# Fitting a minibinder to a group II intron maturase domain

The binder covers a surface of helices and loops rich in arginine and lysine, with aromatic side chains set among the positive charges. This surface belongs to the target, a group II intron maturase-specific domain protein. All structures and outcomes here are computed predictions, not measurements.

Target sequence: MKARPHQKSKAKCRQRLKAITSRSRGRSLEAYRKELKAFVCGWVNYFAESSMAIFVRSTDEWLRRRIRQIYWKQWKKVRTKFAALRKLGLDDKVAWEWANTRKSYWHTANSWILSTSLTNGRLRELGWTCLGDVYK

Starting 78-residue minibinder: QELTEEQKDRQMHNQDVADDFLEDLEEAREEYYGEDDYEQDDENFAEMLEEYKRKGDTDMYNYLLGVYKEFKKKRKER

Backbone model:
Amino acid sequence: MKARPHQKSKAKCRQRLKAITSRSRGRSLEAYRKELKAFVCGWVNYFAESSMAIFVRSTDEWLRRRIRQIYWKQWKKVRTKFAALRKLGLDDKVAWEWANTRKSYWHTANSWILSTSLTNGRLRELGWTCLGDVYK
Amino acid sequence: QELTEEQKDRQMHNQDVADDFLEDLEEAREEYYGEDDYEQDDENFAEMLEEYKRKGDTDMYNYLLGVYKEFKKKRKER
Repeated sequence: MKARPHQKSKAKCRQRLKAITSRSRGRSLEAYRKELKAFVCGWVNYFAESSMAIFVRSTDEWLRRRIRQIYWKQWKKVRTKFAALRKLGLDDKVAWEWANTRKSYWHTANSWILSTSLTNGRLRELGWTCLGDVYK
Repeated sequence: QELTEEQKDRQMHNQDVADDFLEDLEEAREEYYGEDDYEQDDENFAEMLEEYKRKGDTDMYNYLLGVYKEFKKKRKER
């Protein structure tokens, strides 16, 4: 029998994760990863006896999308975006097309293209710690 | 009549995803074109709606329809 975290605790978790991964902070990828890991480990361990698999899964989906957008923003230049997408396995035409996206249309499509290139496994290999990486 | 814990979690998730999407739209305006591009905004909403339709996520699809209606309403008030 496991208790579930209170809704207020879940909301505070989401608020903290949002603050940690805010793209306006101008932080290095290493700084983002370290701060996120410390919070995630502490929060999940505090609630280690809790039943929260669905919350963990949905939160990590949202969190990974935010991490992918951190990468997109930090790549900045078209050439850097193109090279990164190619390194992640996209073919030249697709990588070039998306690296040159200038309109807000790319926000939704970028999330799609980054989720297929910066996969959950790839983010783990890069050192990112999400809730599901710590939760049993 | 109270929502299940799962339903509450889903609502919180849907709101955060929608908020992130709206933030991304605003960031793109600042970075790429500096002014409103309603046709591009409509295309971006359509793409996001299709994403959740393909996933079979009816709750998120319906939530985003509501967000889109509010977005268009605010657009007309400008």

Each variant is made from, and compared with, the working design, meaning the best design so far.

## Lys8Phe

How does Lys8Phe rate as a change to binding? Neutral, the prediction suggests. In the binder's first helix, lysine and phenylalanine both rest against target Gln7. Salt bridges form elsewhere with target Arg4 and Lys18, perhaps offset by lost hydrogen bonds to Gln7. Lys8 stays.

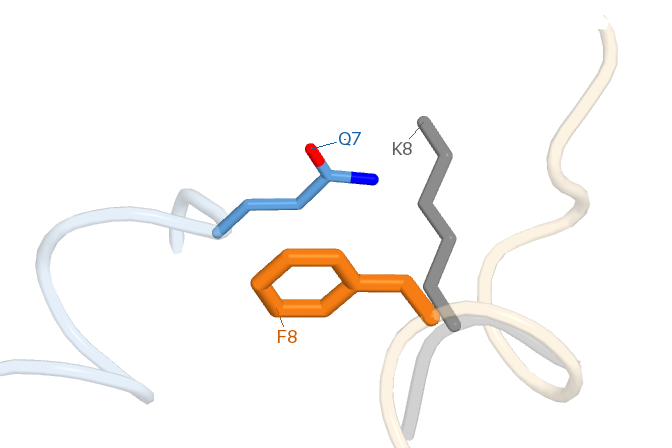
Lys8Phe beside target Gln7, with the old side chain gray, the new one orange and the target blue. In every panel, a dashed line is a polar contact in that particular model; only those that persist from model to model count as bonds in the text.

## His13Gln

With His13Gln, would the complex be more or less stable? Less stable, as modelled. This first-helix histidine hydrogen-bonds to target Arg14 and the Ser58 backbone, and leans on Trp62. Glutamine only touches Ser58, suggesting that a flexible amide cannot replace the ring's combination of packing and hydrogen bonding. His13 stays.

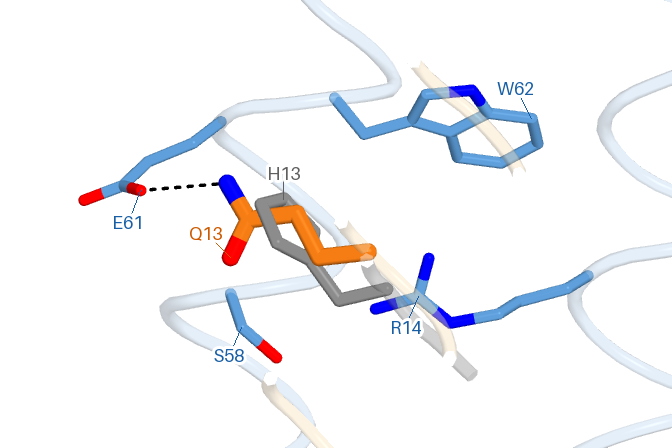
His13Gln with target Arg14, Ser58, Glu61 and Trp62.

## Glu5Tyr

Is the Glu5Tyr version a better binder than the working design? No, it is predicted to be far poorer. Early in the first helix, Glu5 touches target Arg4, hydrogen-bonds to Gln7 and pairs with Lys10. Losing the charge may matter, but the variant cannot be placed reliably, so its contacts are unknown. It is dropped.

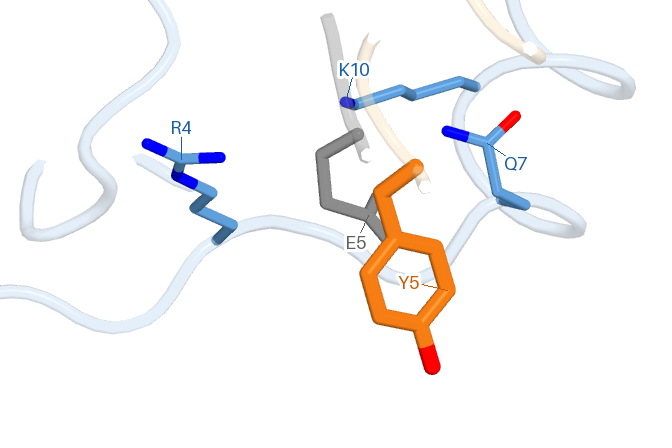
Glu5Tyr overlaid on the earlier design's pose, with target Arg4, Gln7 and Lys10.

## Tyr38Asp

Is binding better after Tyr38Asp, or not? Better, by prediction. Neither residue at this second-helix position makes steady contact with the target, and small shifts elsewhere do not explain the gain. Extra negative charge may suit so positive a partner. This becomes the working design.

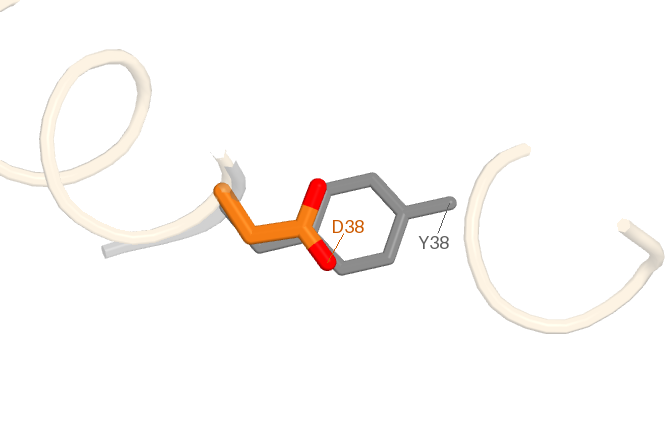
Tyr38Asp, with no target residue near enough to draw.

## Glu5Lys

Is Glu5Lys affinity-enhancing, affinity-reducing or neutral? Affinity-reducing, as computed. Glu5 now only grazes target Arg4, Gln7 and Lys10, while lysine brushes Gln7 alone. Little contact is lost, so charge reversal near two positive side chains is a plausible cause. Glu5 stays.

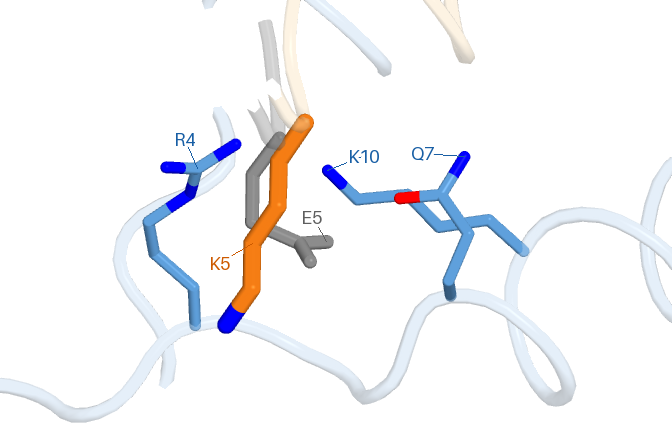
Glu5Lys with target Arg4, Gln7 and Lys10.

## Asp24Ser + Asn44Gln

Is the Asp24Ser + Asn44Gln variant a stronger binder? Yes, it is predicted to be stronger. In the first helix, Ser24 gives up aspartate's links to target Arg23 and Gln69, which binder Asp20 takes over. The small hydroxyl side chain hydrogen-bonds to target Ser104 and the backbone of Tyr105 and Trp106.

In the second helix, Asn44 hardly reaches the target, whereas the longer glutamine forms hydrogen bonds with target Ser104 and His107. Neither mutation can be credited alone, and both are carried forward.

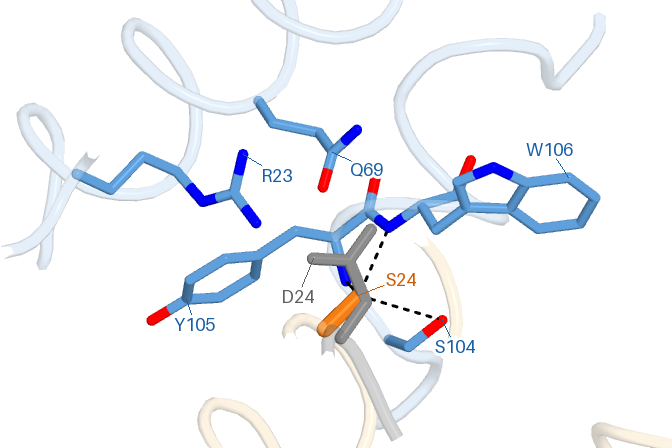
Asp24Ser with target Arg23, Gln69, Ser104, Tyr105 and Trp106.

## Glu31Tyr + Gln40His

How does Glu31Tyr + Gln40His rate for binding? Neutral, by prediction. First-helix position 31 trades a salt bridge with target Lys81 and a hydrogen bond to Tyr105 for a bond to the Lys76 backbone. Second-helix His40 bonds to the backbone of target Arg102, a residue glutamine only skims. Gains and losses may cancel, and neither mutation is kept.

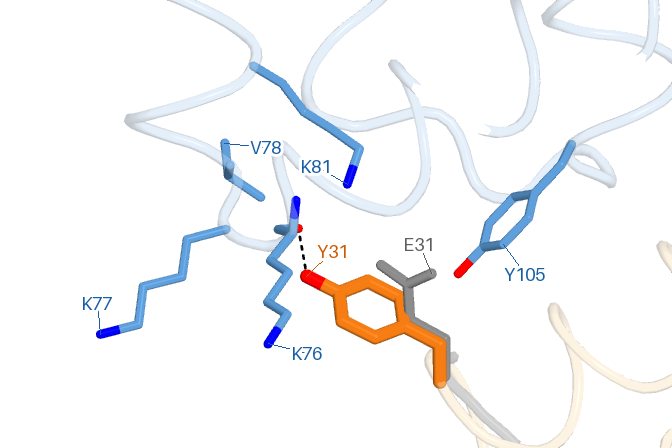
Glu31Tyr with target Lys76, Lys77, Val78, Lys81 and Tyr105.

## Met48Gly

If Met48Gly goes into the binder, is the complex more or less stable? About equally stable, as modelled. This second-helix methionine lies against target Trp106, while glycine makes only glancing contact with Trp106 and His107. Its packing appears dispensable, but with nothing gained, Met48 stays.

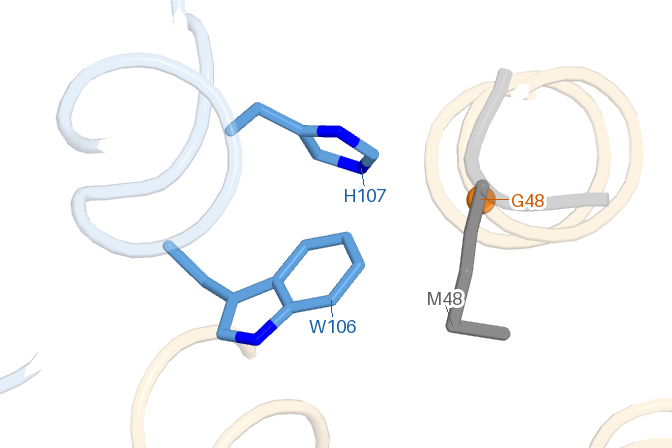
Met48Gly with target Trp106 and His107.

## Lys8Phe in the current working design

Does Lys8Phe now give a better binder than the working design? No, they are predicted to be on par. Either side chain again meets target Gln7, and binder Glu5 gains a contact with target Arg4. The ring seems to offer no advantage and is not adopted.

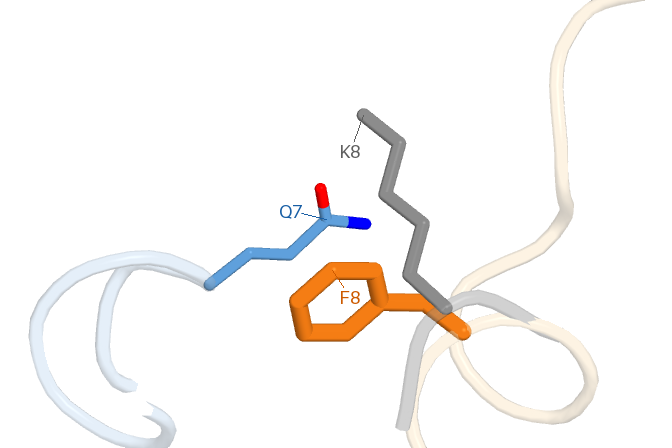
Lys8Phe next to target Gln7.

## Phe21Tyr + Lys55Glu

Is binding better after Phe21Tyr + Lys55Glu, or not? It is predicted to be far worse. First-helix Tyr21 retains phenylalanine's contacts with target Trp106 and His107. Second-helix Glu55 removes a positive charge near target Arg65 but forfeits lysine's salt bridge to Glu61. Binder Glu23 also loses its pairing with target Arg66. Either mutation could be responsible, and both are dropped.

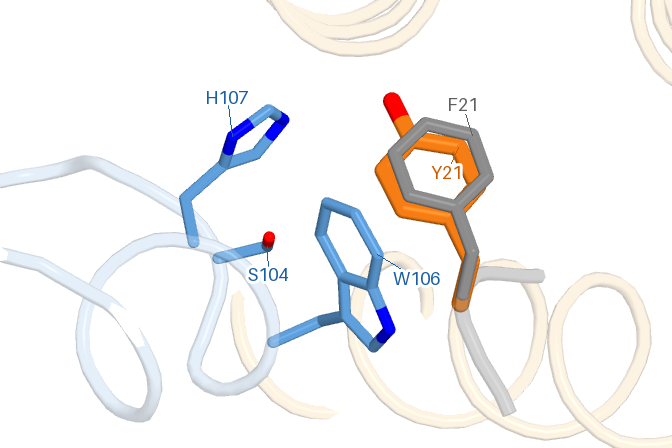
Phe21Tyr with target Ser104, Trp106 and His107.

## Gln44Tyr

Would you class Gln44Tyr as affinity-enhancing, affinity-reducing or neutral? Affinity-enhancing, as computed. Glutamine's hydrogen bonds to target Ser104 and His107 disappear. Tyrosine instead lies along target loop residues Lys103 and Ser104 and hydrogen-bonds to the Arg102 backbone. A broad ring with a polar tip seems to suit this loop, and Tyr44 joins the working design.

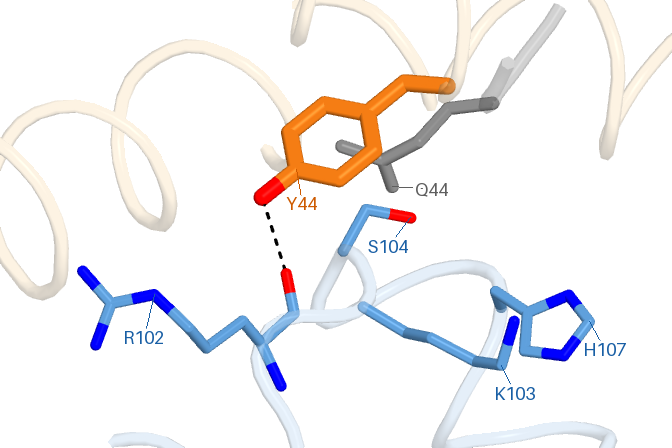
Gln44Tyr with target Arg102, Lys103, Ser104 and His107.

## Asp9Ser + Glu31Lys

Is the Asp9Ser + Glu31Lys variant a stronger binder? No, it is expected to be far weaker. In the working design, these first-helix acids pair with target Lys10 and Lys81, respectively. Removing one charge and reversing the other probably weakens the attraction, but no dependable bound arrangement emerges, and the effects cannot be separated. Both acids stay.

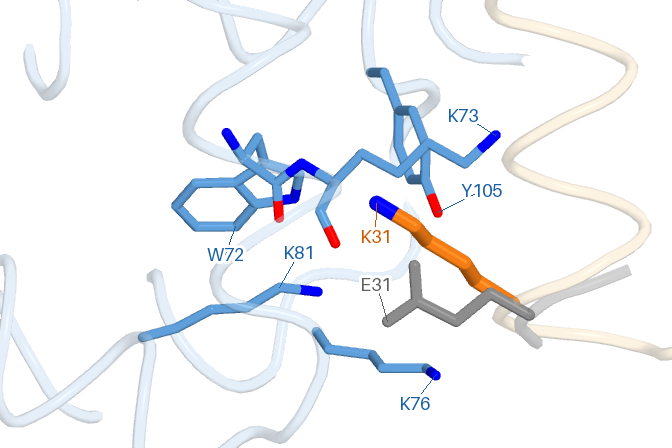
Glu31Lys overlaid on the earlier design's pose, with target Trp72, Lys73, Lys76, Lys81 and Tyr105.

## Tyr44Phe

How does Tyr44Phe rate as a change to binding? Harmful, the prediction suggests. Phenylalanine still covers the target loop from Arg102 to Ser104, but cannot hydrogen-bond to the Arg102 backbone. Since only the hydroxyl is removed, that bond probably contributes to tyrosine's advantage. Tyr44 stays.

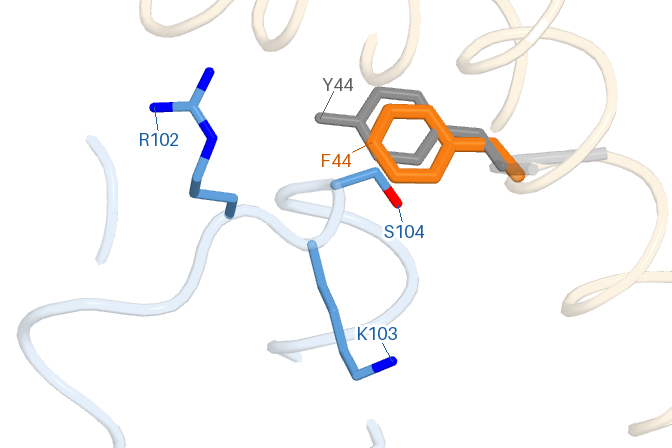
Tyr44Phe with target Arg102, Lys103 and Ser104.

## Phe21Asp

With Phe21Asp, would the complex be more or less stable? Far less stable, as modelled. Phenylalanine sits against target Trp106, whereas aspartate meets His107 and the binder shifts. Links to target Arg79 appear, but binder Asp20 loses target Arg23 and Gln69. Even on this positive surface, an acid seems a poor substitute for aromatic packing. Phe21 stays.

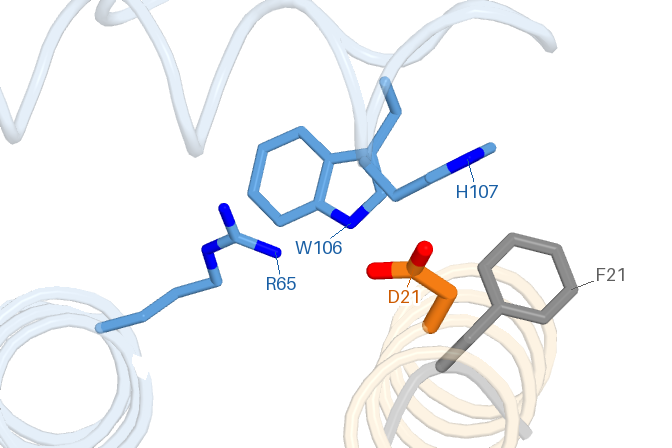
Phe21Asp with target Arg65, Trp106 and His107.

## Glu5Tyr + Asp9Ala

Is the Glu5Tyr + Asp9Ala version a better binder than the working design? No, it is predicted to be poorer. Tyr5 makes fuller contact with target Gln7 than glutamate does, but Ala9 loses the salt bridge to target Lys10, and binder Met12 leaves target Phe55. Removing two acids may outweigh the added packing. Neither mutation is kept.

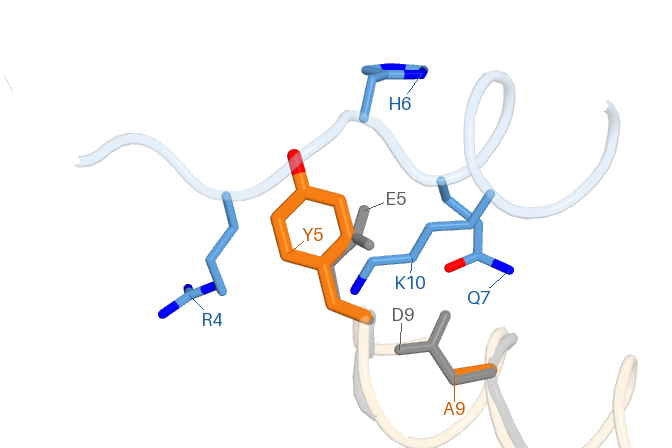
Glu5Tyr + Asp9Ala with target Arg4, His6, Gln7 and Lys10.

## Phe21Ile

Is binding better after Phe21Ile, or not? It is computed to be much worse. Isoleucine still touches target Trp106, yet binder Asp20 again exchanges target Arg23 and Gln69 for Trp62. Hydrophobicity alone appears insufficient, and phenylalanine's shape may help position its neighbors. The variant is dropped.

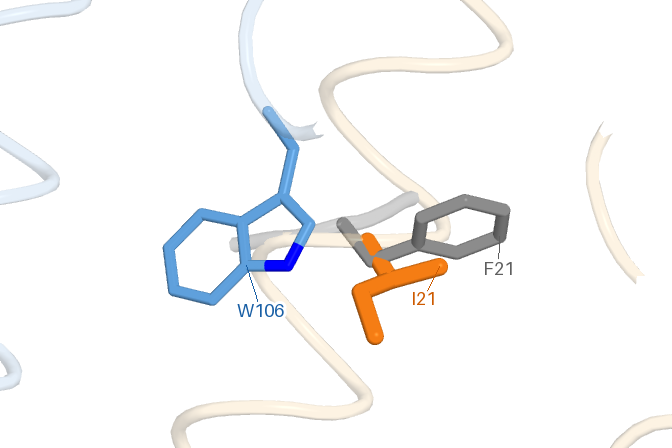
Phe21Ile with target Trp106.

## Asp20Ser + Phe21Val

Is Asp20Ser + Phe21Val affinity-enhancing, affinity-reducing or neutral? Strongly affinity-reducing, by prediction. First-helix Ser20 hydrogen-bonds to target Trp62 and Arg66 but lacks aspartate's salt bridges to Arg23 and Arg66. Val21 keeps contact with target Trp106, while binder Tyr44 loses its bond to target Arg102. Lost charge and the missing ring could both contribute, and neither mutation is kept.

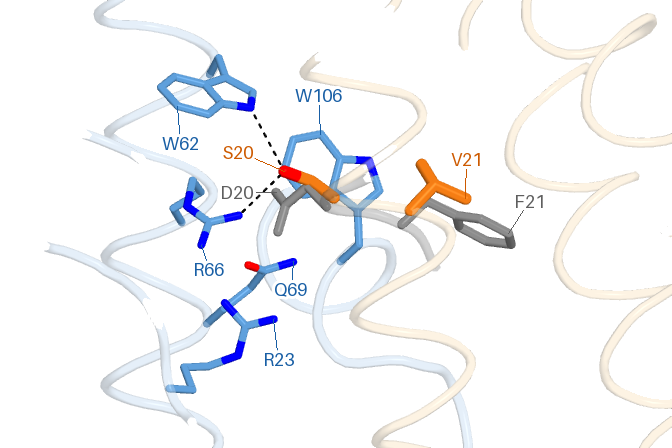
Asp20Ser + Phe21Val with target Arg23, Trp62, Arg66, Gln69 and Trp106.

## What this target wants from a binder

The best design carries Asp24Ser + Tyr38Asp + Asn44Tyr. It is predicted to bind far better than the starting design, with a confidently modelled interface.

Final sequence: QELTEEQKDRQMHNQDVADDFLESLEEAREEYYGEDDDEQDDEYFAEMLEEYKRKGDTDMYNYLLGVYKEFKKKRKER

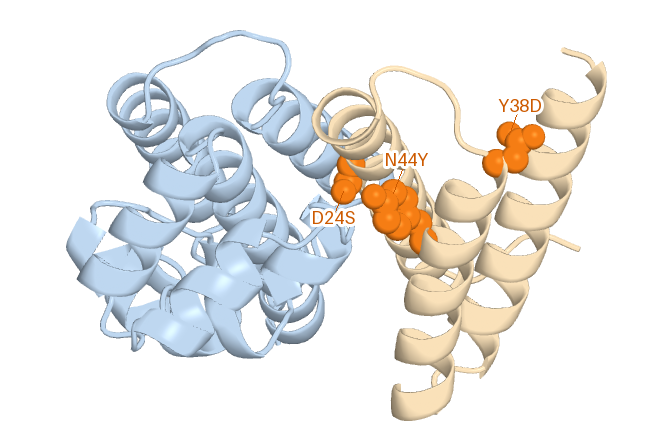
The final complex, with the target pale blue, the binder pale orange and side chains that differ from the start as orange spheres.

The predictions favor an acidic first helix along the target's positive surface. Binder Asp9 pairs with target Lys10, Asp16 with Arg14 and Lys18, Asp20 and Glu23 with Arg23 and Arg66, Glu27 with Arg23 and Lys73, and Glu31 with Lys81. Aspartate is also favored at binder position 38, without steady contact.

Among these charges, shape matters. The predictions favor binder His13 beside target Arg14, Phe21 against target Trp106, and Tyr44, hydroxyl included, along the target's Arg102 to Ser104 loop. Binder Ser24 fits against the target backbone at Tyr105 and Trp106, though its benefit is never isolated. Binder positions 8 and 48 tolerate the mutations tried.

The changes to avoid, on these predictions, are replacing Phe21 with a smaller or charged residue, swapping His13 for glutamine, removing the Tyr44 hydroxyl, and stripping or reversing negative charge near the start of the first helix.